Biochemist: The target is a monooxygenase from Actinomycetes, possibly a single domain of it, with this sequence: MSAASFRVLLKMTVNPGMADGFIQAWAEHSSVVGEHPANRGHSLASSTEEDDVFYIVSDWTSEREFREFEDSPAHLEHRARLHPFRSSGSIAFLELVAEAPAAGAARSRA

The starting design is a 75-residue minibinder: MSEEFRRMLEAGEGDEEKLEAFARMLLAELKSLNRGMDNTSSKRALREMFAREVDAVEAYHEAIRKIREIREARQ

Backbone model:
Amino acid sequence: MSAASFRVLLKMTVNPGMADGFIQAWAEHSSVVGEHPANRGHSLASSTEEDDVFYIVSDWTSEREFREFEDSPAHLEHRARLHPFRSSGSIAFLELVAEAPAAGAARSRA
Amino acid sequence: MSEEFRRMLEAGEGDEEKLEAFARMLLAELKSLNRGMDNTSSKRALREMFAREVDAVEAYHEAIRKIREIREARQ
Repeated sequence: MSAASFRVLLKMTVNPGMADGFIQAWAEHSSVVGEHPANRGHSLASSTEEDDVFYIVSDWTSEREFREFEDSPAHLEHRARLHPFRSSGSIAFLELVAEAPAAGAARSRA
Repeated sequence: MSEEFRRMLEAGEGDEEKLEAFARMLLAELKSLNRGMDNTSSKRALREMFAREVDAVEAYHEAIRKIREIREARQ
């Protein structure tokens, strides 16, 4: 199994009162991302500092494989199901350039 | 689903080539909507784009389902 080398970090502010629905919508469609052969992680985290702010992290074996998935019908549907909950957001596309030897167990086994 | 998309699905009934062309058009529309969202600050405009996006995804799924049915009927 190839290690992750590319990371997508999405910050999403959710409309007031819609956080539970957003979490459910994400959970219902997260398998589309996680089942992709090049995906190496896909998670949803809530901010401990800002109400209704969430971060989605997805890790990939390469930018090329992510970009091919990005325009796929499956991914476009996944995004479309989350957009009604959103009031704002930002996205970062990141190349992993270094990892410490004691990084998380999953990454150290790759 | 928009009336336009519904009509296009009906016009493509039983016609794999028309349905495939429609599906490709819908994917292009979805890509365009996603790029446009990055350049849109109006909440009203974003809501309209999100609604169009949902319509396009639903129409895409229906087109793919009909294509699958046509192909399976040929087996």

Where does it sit?

Structural biologist: The structures and binding outcomes we discuss all come from computational prediction, with nothing measured. The site covers the target's helical stretch from D71 to P84, the loop from R86 to G89, and strand residues L10, S90 and I91. The binder faces it with its second and third helices. Each candidate makes substitutions in the template, meaning the best binder so far.

Biochemist: What happens with N34->W/Y60->V?

Structural biologist: It ranks lower, so the template stays. In the starting binder, N34 on helix 2 hydrogen-bonds to target R79, and Y60 on helix 3 rests against target P73. The candidate cannot be placed reliably, so its contacts are unknown and neither substitution can be singled out.

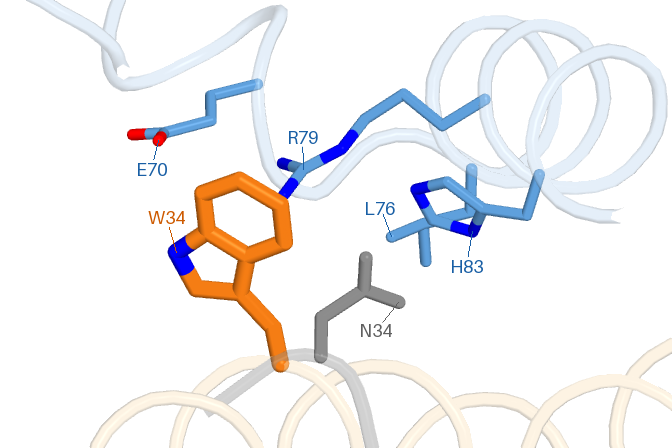
N34->W overlaid on the earlier pose near target E70, L76, R79 and H83, with the old side chain gray, the new one orange and target residues blue. Only one of the repeated predictions is pictured each time, with dashes for its possible hydrogen bonds; the text follows the consensus of the predictions, so the two can differ.

Biochemist: And F50->D, on helix 3?

Structural biologist: The modelled interface improves, and this becomes the template. F50 lies against target H83, whereas aspartate forms a salt bridge with target R86. Binder D38 also gains a salt bridge to target R79, while binder V57 loses its packing with target E77. Pairing with those arginines plausibly outweighs the lost packing.

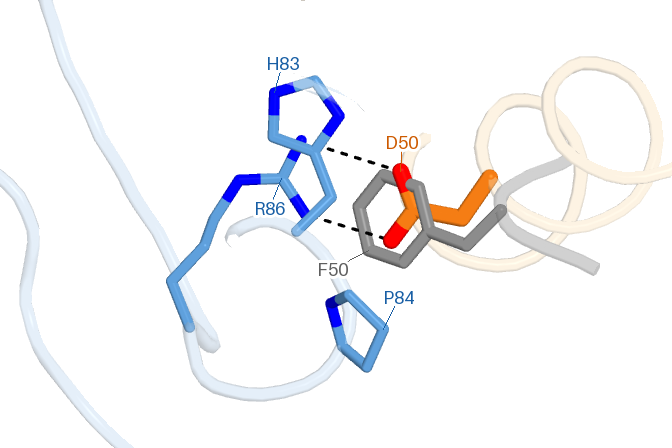
F50->D with target H83, P84 and R86.

Biochemist: What about N39->S/L46->Y/D50->H?

Structural biologist: Predicted affinity rises, and all three carry forward. L46 simply leans on target R86, but tyrosine extends along R86, S87 and S88 and hydrogen-bonds to R86 and the H83 backbone. A ring tipped with a hydroxyl seems well suited to this polar loop. H50 trades the salt bridge for packing against target H83 and P84, and S39, in the binder's loop, grazes target G89. The backbone of binder M37 also gains a hydrogen bond to R86. The credit belongs to the set.

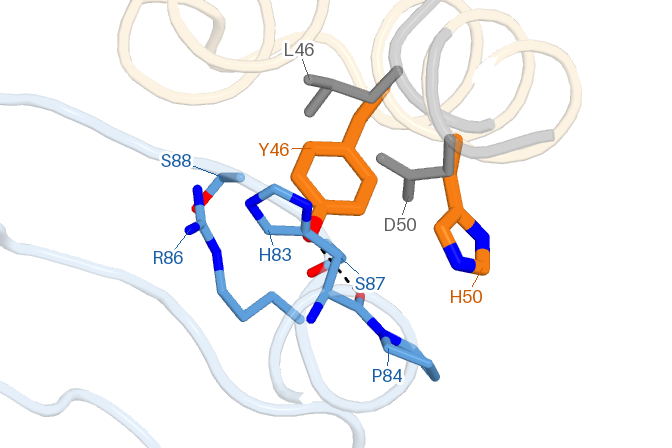
L46->Y/D50->H with target H83, P84, R86, S87 and S88.

Biochemist: How does L27->V/E53->H fare?

Structural biologist: It ranks far lower. On helix 2, the shorter V27 gives up target P73 and only brushes D71 and L76. On helix 3, H53 still meets target A80 and H83 but lacks glutamate's hydrogen bond to H83. Binder H61 also loses its bond to target E77. Any of these losses could contribute.

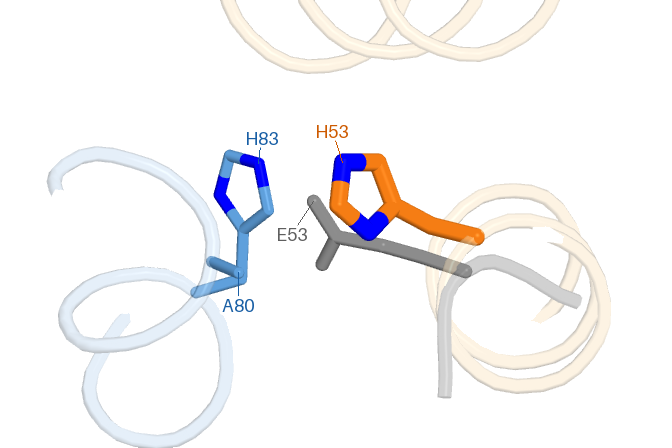
E53->H beside target A80 and H83.

Biochemist: What does Y46->R/I64->H do?

Structural biologist: The modelled interface deteriorates sharply. Tyrosine's hydrogen bonds disappear, and R46 brings a positive charge close to target R86, which also loses its bond to the binder's M37 backbone. Position 64 makes no lasting contact with either side chain, so I suspect the change at 46, though it isn't isolated.

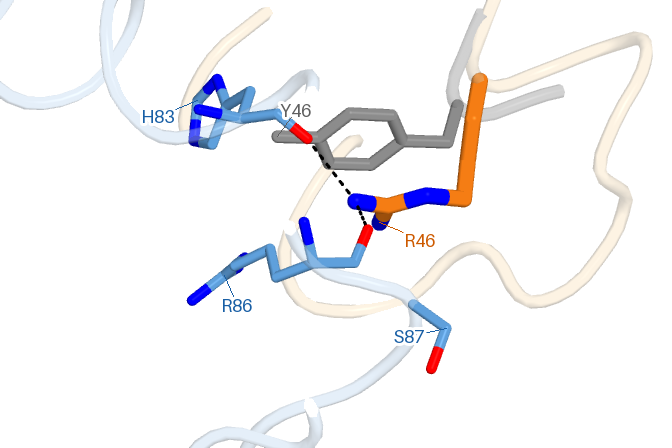
Y46->R with target H83, R86 and S87, the old binder overlaid on the new pose.

Biochemist: And F5->Y/N34->S/K43->P?

Structural biologist: The combination is predicted to be harmless, with no gain, so the template stays. Position 5, on helix 1, engages the target in neither form. S34 exchanges packing against target L76 and R79 for a hydrogen bond to R79, and P43 keeps only a trace of lysine's contact with target S87. Binder M37 adds a backbone bond to target G89, so gains and losses may cancel.

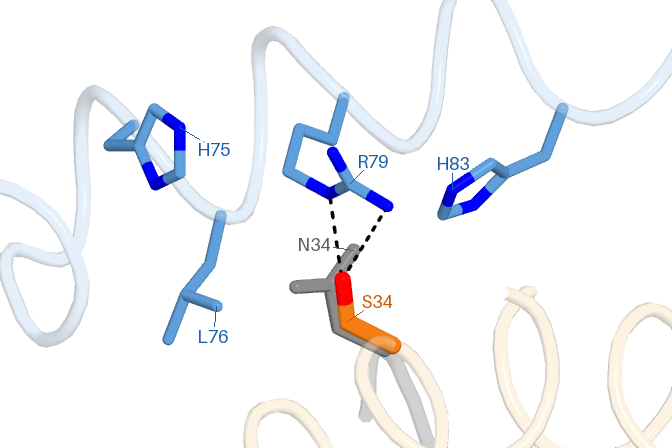
N34->S among target H75, L76, R79 and H83.

Biochemist: What comes of D38->N/T40->Q?

Structural biologist: Predicted affinity falls steeply. D38, at the end of helix 2, forms salt bridges with target R79 and R86 and pairs its backbone with S90 and I91. Neutral asparagine manages a hydrogen bond to R86 but loses the bridges and the I91 backbone bond. Q40 preserves threonine's backbone bond to target G89, making the missing charge the likelier cause.

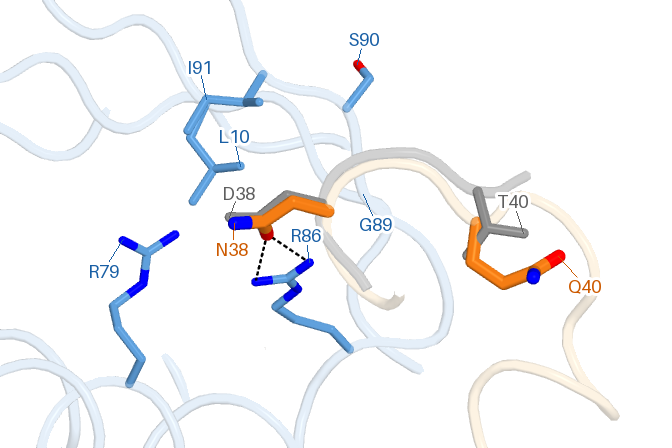
D38->N/T40->Q with target L10, R79, R86, G89, S90 and I91.

Biochemist: What about N34->Y alone?

Structural biologist: It ranks about level with the template and isn't kept. Tyrosine retains the contacts with target L76 and R79, reaches H83 and hydrogen-bonds to the L76 backbone. The contacts don't explain why these additions bring no benefit.

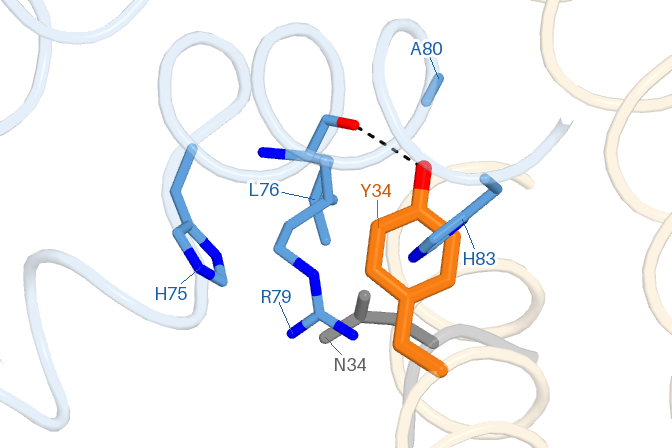
N34->Y with target H75, L76, R79, A80 and H83.

Biochemist: And Y46->L/E53->Q?

Structural biologist: That pair is predicted to be very harmful. Leucine cannot supply tyrosine's hydrogen bonds to target H83 and R86, and glutamine removes the charge from another partner of H83. Those are possible reasons only, since the prediction settles on no dependable arrangement for this candidate.

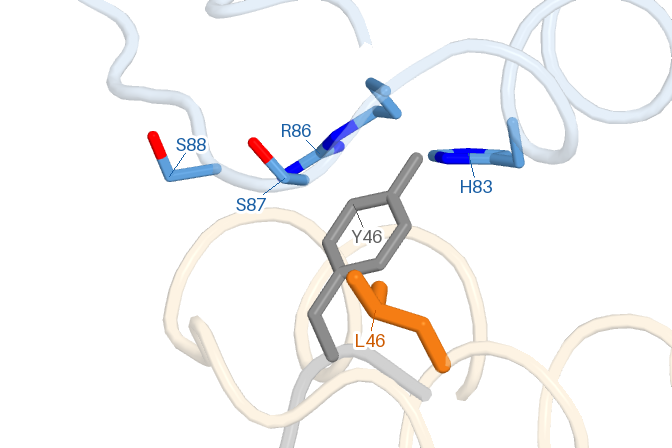
Y46->L with target H83, R86, S87 and S88.

Biochemist: How does K43->P/V57->L compare?

Structural biologist: It ranks higher and becomes the template. P43 merely skims target S87, where lysine makes fuller contact, and L57 lightly meets target E77 and A80, where valine just grazes A80. These contacts don't account for the gain. Proline might steady the start of helix 3, but it also appears in an earlier candidate with no net effect.

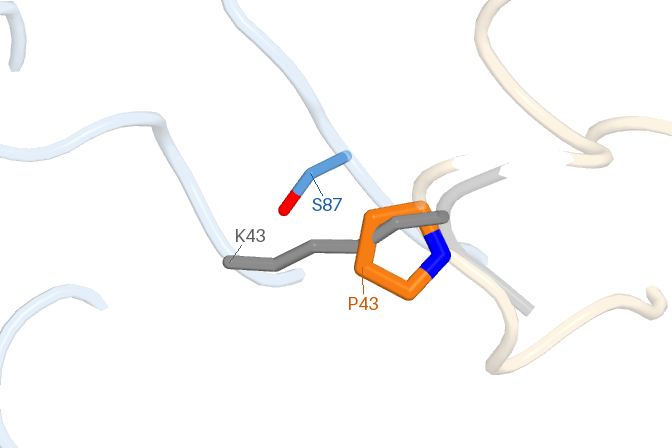
K43->P beside target S87.

Biochemist: What happens with T40->Q/H61->K?

Structural biologist: Predicted affinity is essentially unchanged, and neither is kept. Q40 holds the same backbone bond to target G89, an interaction that needs no particular side chain. On helix 3, K61 replaces histidine's hydrogen bond to target E77 with a salt bridge, but it also approaches target R81, where repulsion may offset the benefit.

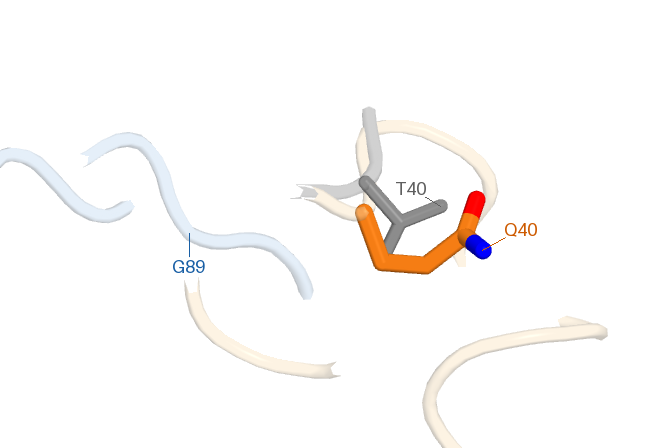
T40->Q beside target G89.

Biochemist: And E53->V?

Structural biologist: It is predicted to diminish binding greatly. Valine still touches target H83 but cannot hydrogen-bond to it, and the packing with target A80 goes. Binder N34 also slips off target L76. This single substitution suggests that glutamate's reach and charged tip matter, consistent with the candidates carrying histidine or glutamine here.

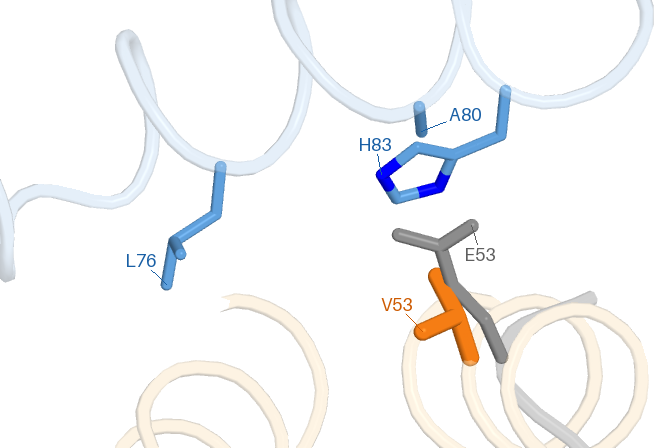
E53->V with target L76, A80 and H83.

Biochemist: What does D38->E do?

Structural biologist: The modelled interface deteriorates. Glutamate keeps the salt bridges to target R79 and R86 and the backbone pairing, and even adds a hydrogen bond to H83, but it loses contact with target L10. Charge alone seems insufficient, and the shorter aspartate probably fits this spot better.

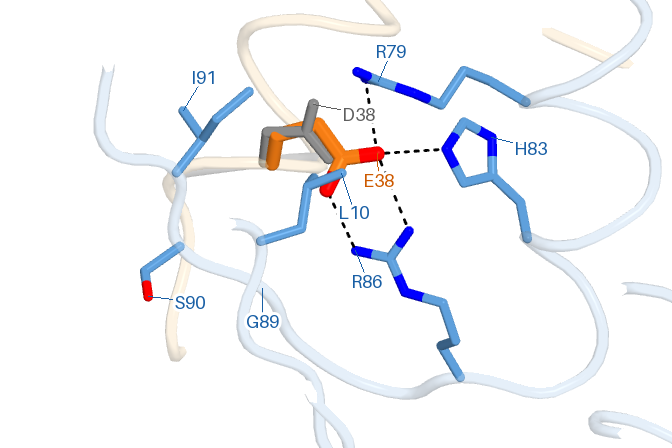
D38->E with target L10, R79, H83, R86, G89, S90 and I91.

Biochemist: How about Y46->E?

Structural biologist: Predicted affinity falls. Glutamate gains a salt bridge to target R86 but surrenders the ring's packing along the loop and the bond to the H83 backbone. Meanwhile, binder D38 loses its own bridge to R86, its L10 contact and its backbone bond to S90. The two acids may be competing for one arginine.

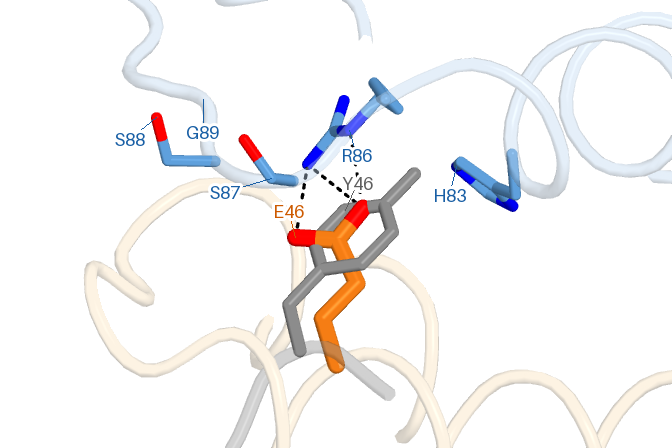
Y46->E with target H83, R86, S87, S88 and G89.

Biochemist: And S39->T/Y60->V/H61->I?

Structural biologist: This candidate ranks lower. T39 loses serine's backbone bond to target G89, V60 no longer reaches target P73, and I61 only brushes target E77, with no polar group to replace histidine's hydrogen bond. Each removes something, so the cost can't be assigned to one.

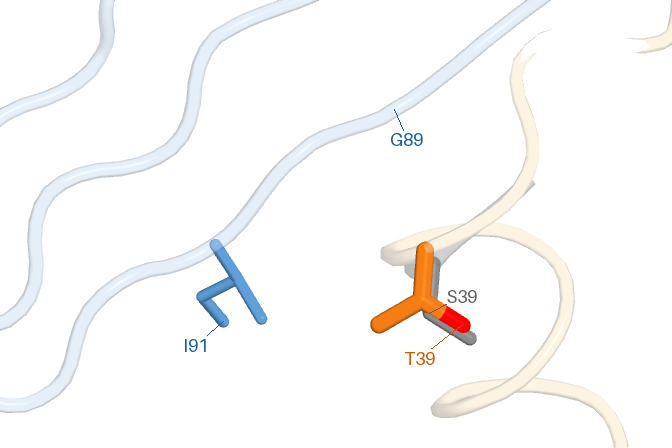
S39->T near target G89 and I91.

Biochemist: What comes of N34->Y/H61->R?

Structural biologist: Together they are predicted to boost binding, and both enter the template. Y34 again adds contact with target H83 and a bond to the L76 backbone, while R61 turns the hydrogen bond with target E77 into a salt bridge. Binder L27 and E53 lose their packing with target P73 and A80, respectively. Since Y34 alone is neutral in an earlier template, the arginine or the combination probably supplies the gain.

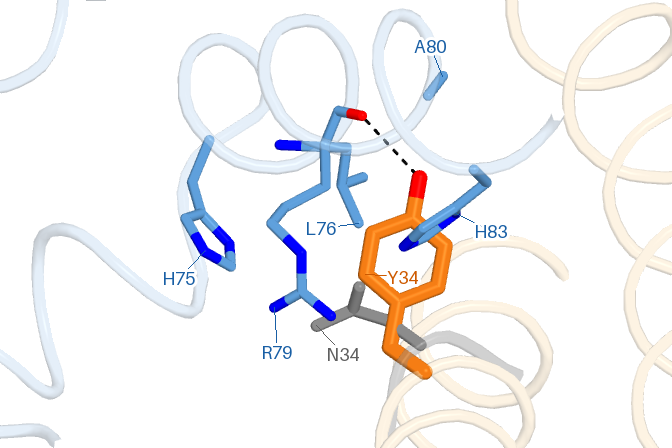
N34->Y among target H75, L76, R79, A80 and H83.

Biochemist: What does the reversal R61->H show?

Structural biologist: It is predicted to be harmful, so R61 stays. Histidine touches and hydrogen-bonds to target E77, but the salt bridge is gone. Binder Y34 also shifts toward target E70, losing its L76 backbone bond and H83 contact. This isolates a benefit of arginine when Y34 is present, perhaps partly through holding the binder in position.

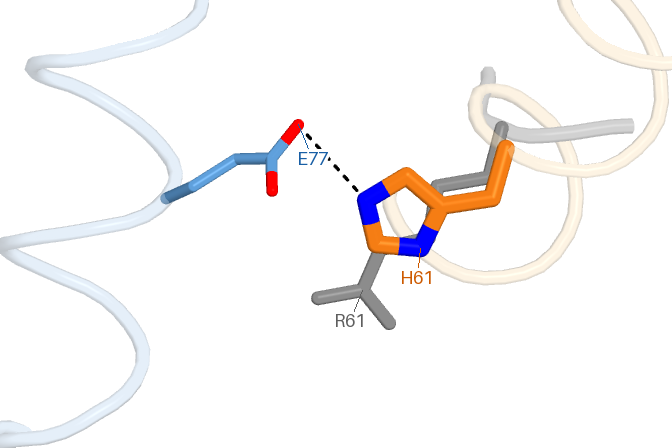
R61->H beside target E77.

Biochemist: And Y60->Q/R61->M?

Structural biologist: The modelled interface deteriorates. Neither new side chain holds on to the target. Y60 has only a glancing contact with target P73 in the template, so losing the salt bridge between R61 and target E77 is probably the larger cost.

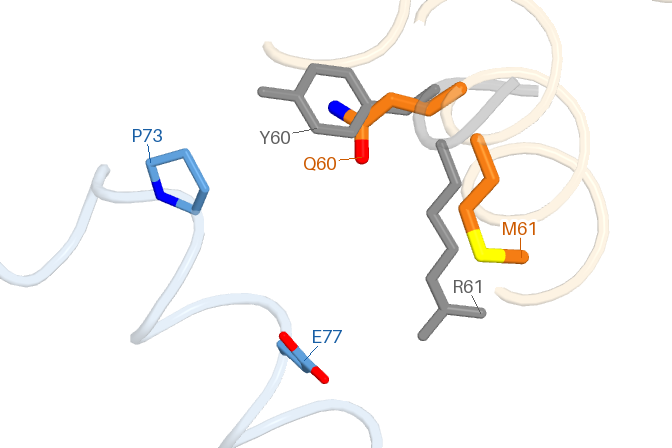
Y60->Q/R61->M with target P73 and E77.

Biochemist: How does M37->E/T40->H fare?

Structural biologist: It ranks far lower. In the template, M37 lies against target H83 while its backbone bonds to R86 and G89, and T40 also pairs with the G89 backbone. An acid may be a poor replacement for nonpolar methionine next to binder D38, but the candidate's placement is too uncertain to tell, and H40 could contribute.

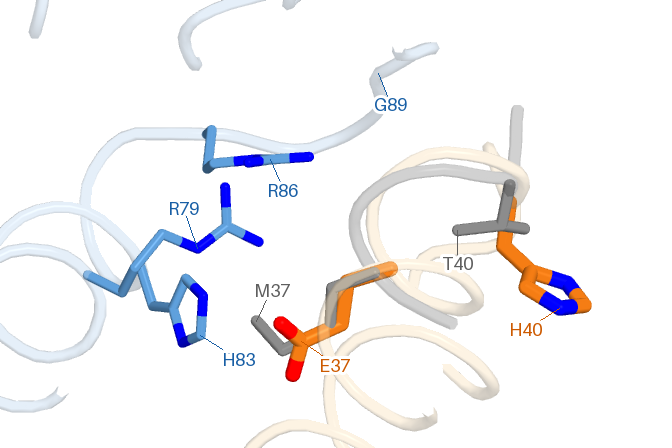
M37->E/T40->H with target R79, H83, R86 and G89.

Biochemist: Which design comes out best overall?

Structural biologist: The template carrying N34->Y/N39->S/K43->P/L46->Y/F50->H/V57->L/H61->R. It ranks far higher than the start, and its interface is predicted with confidence.

Its sequence is: MSEEFRRMLEAGEGDEEKLEAFARMLLAELKSLYRGMDSTSSPRAYREMHAREVDALEAYREAIRKIREIREARQ

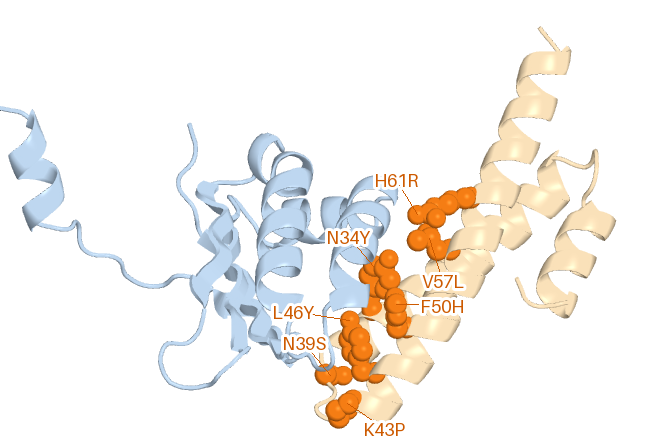
The whole final complex, with the target pale blue, the binder pale orange and side chains that differ from the start as orange spheres.

Biochemist: So what does this target want from a binder?

Structural biologist: The predictions favor a binder centered on target R79, H83 and R86. That means aspartate at binder position 38 to bridge the arginines, tyrosine at 46 to cover the loop and hydrogen-bond there, and glutamate at 53 to engage H83. The backbone of binder residues 37 to 40 pairs with target G89 to I91, and arginine at 61 meets target E77.

Around that core, binder Y34, M37 and H50 surround target H83, binder L27 rests on target L76, and binder K31 pairs with target D71, though their separate contributions are less certain.

The predictions argue against lengthening the acid at 38, putting valine at 53 or glutamate at 46, and returning 61 to histidine. Combined substitutions also caution against a neutral residue at 38, a positive charge beside target R86, and disturbing the backbone pairing. An extra contact or salt bridge is not enough by itself, especially when it displaces an existing one.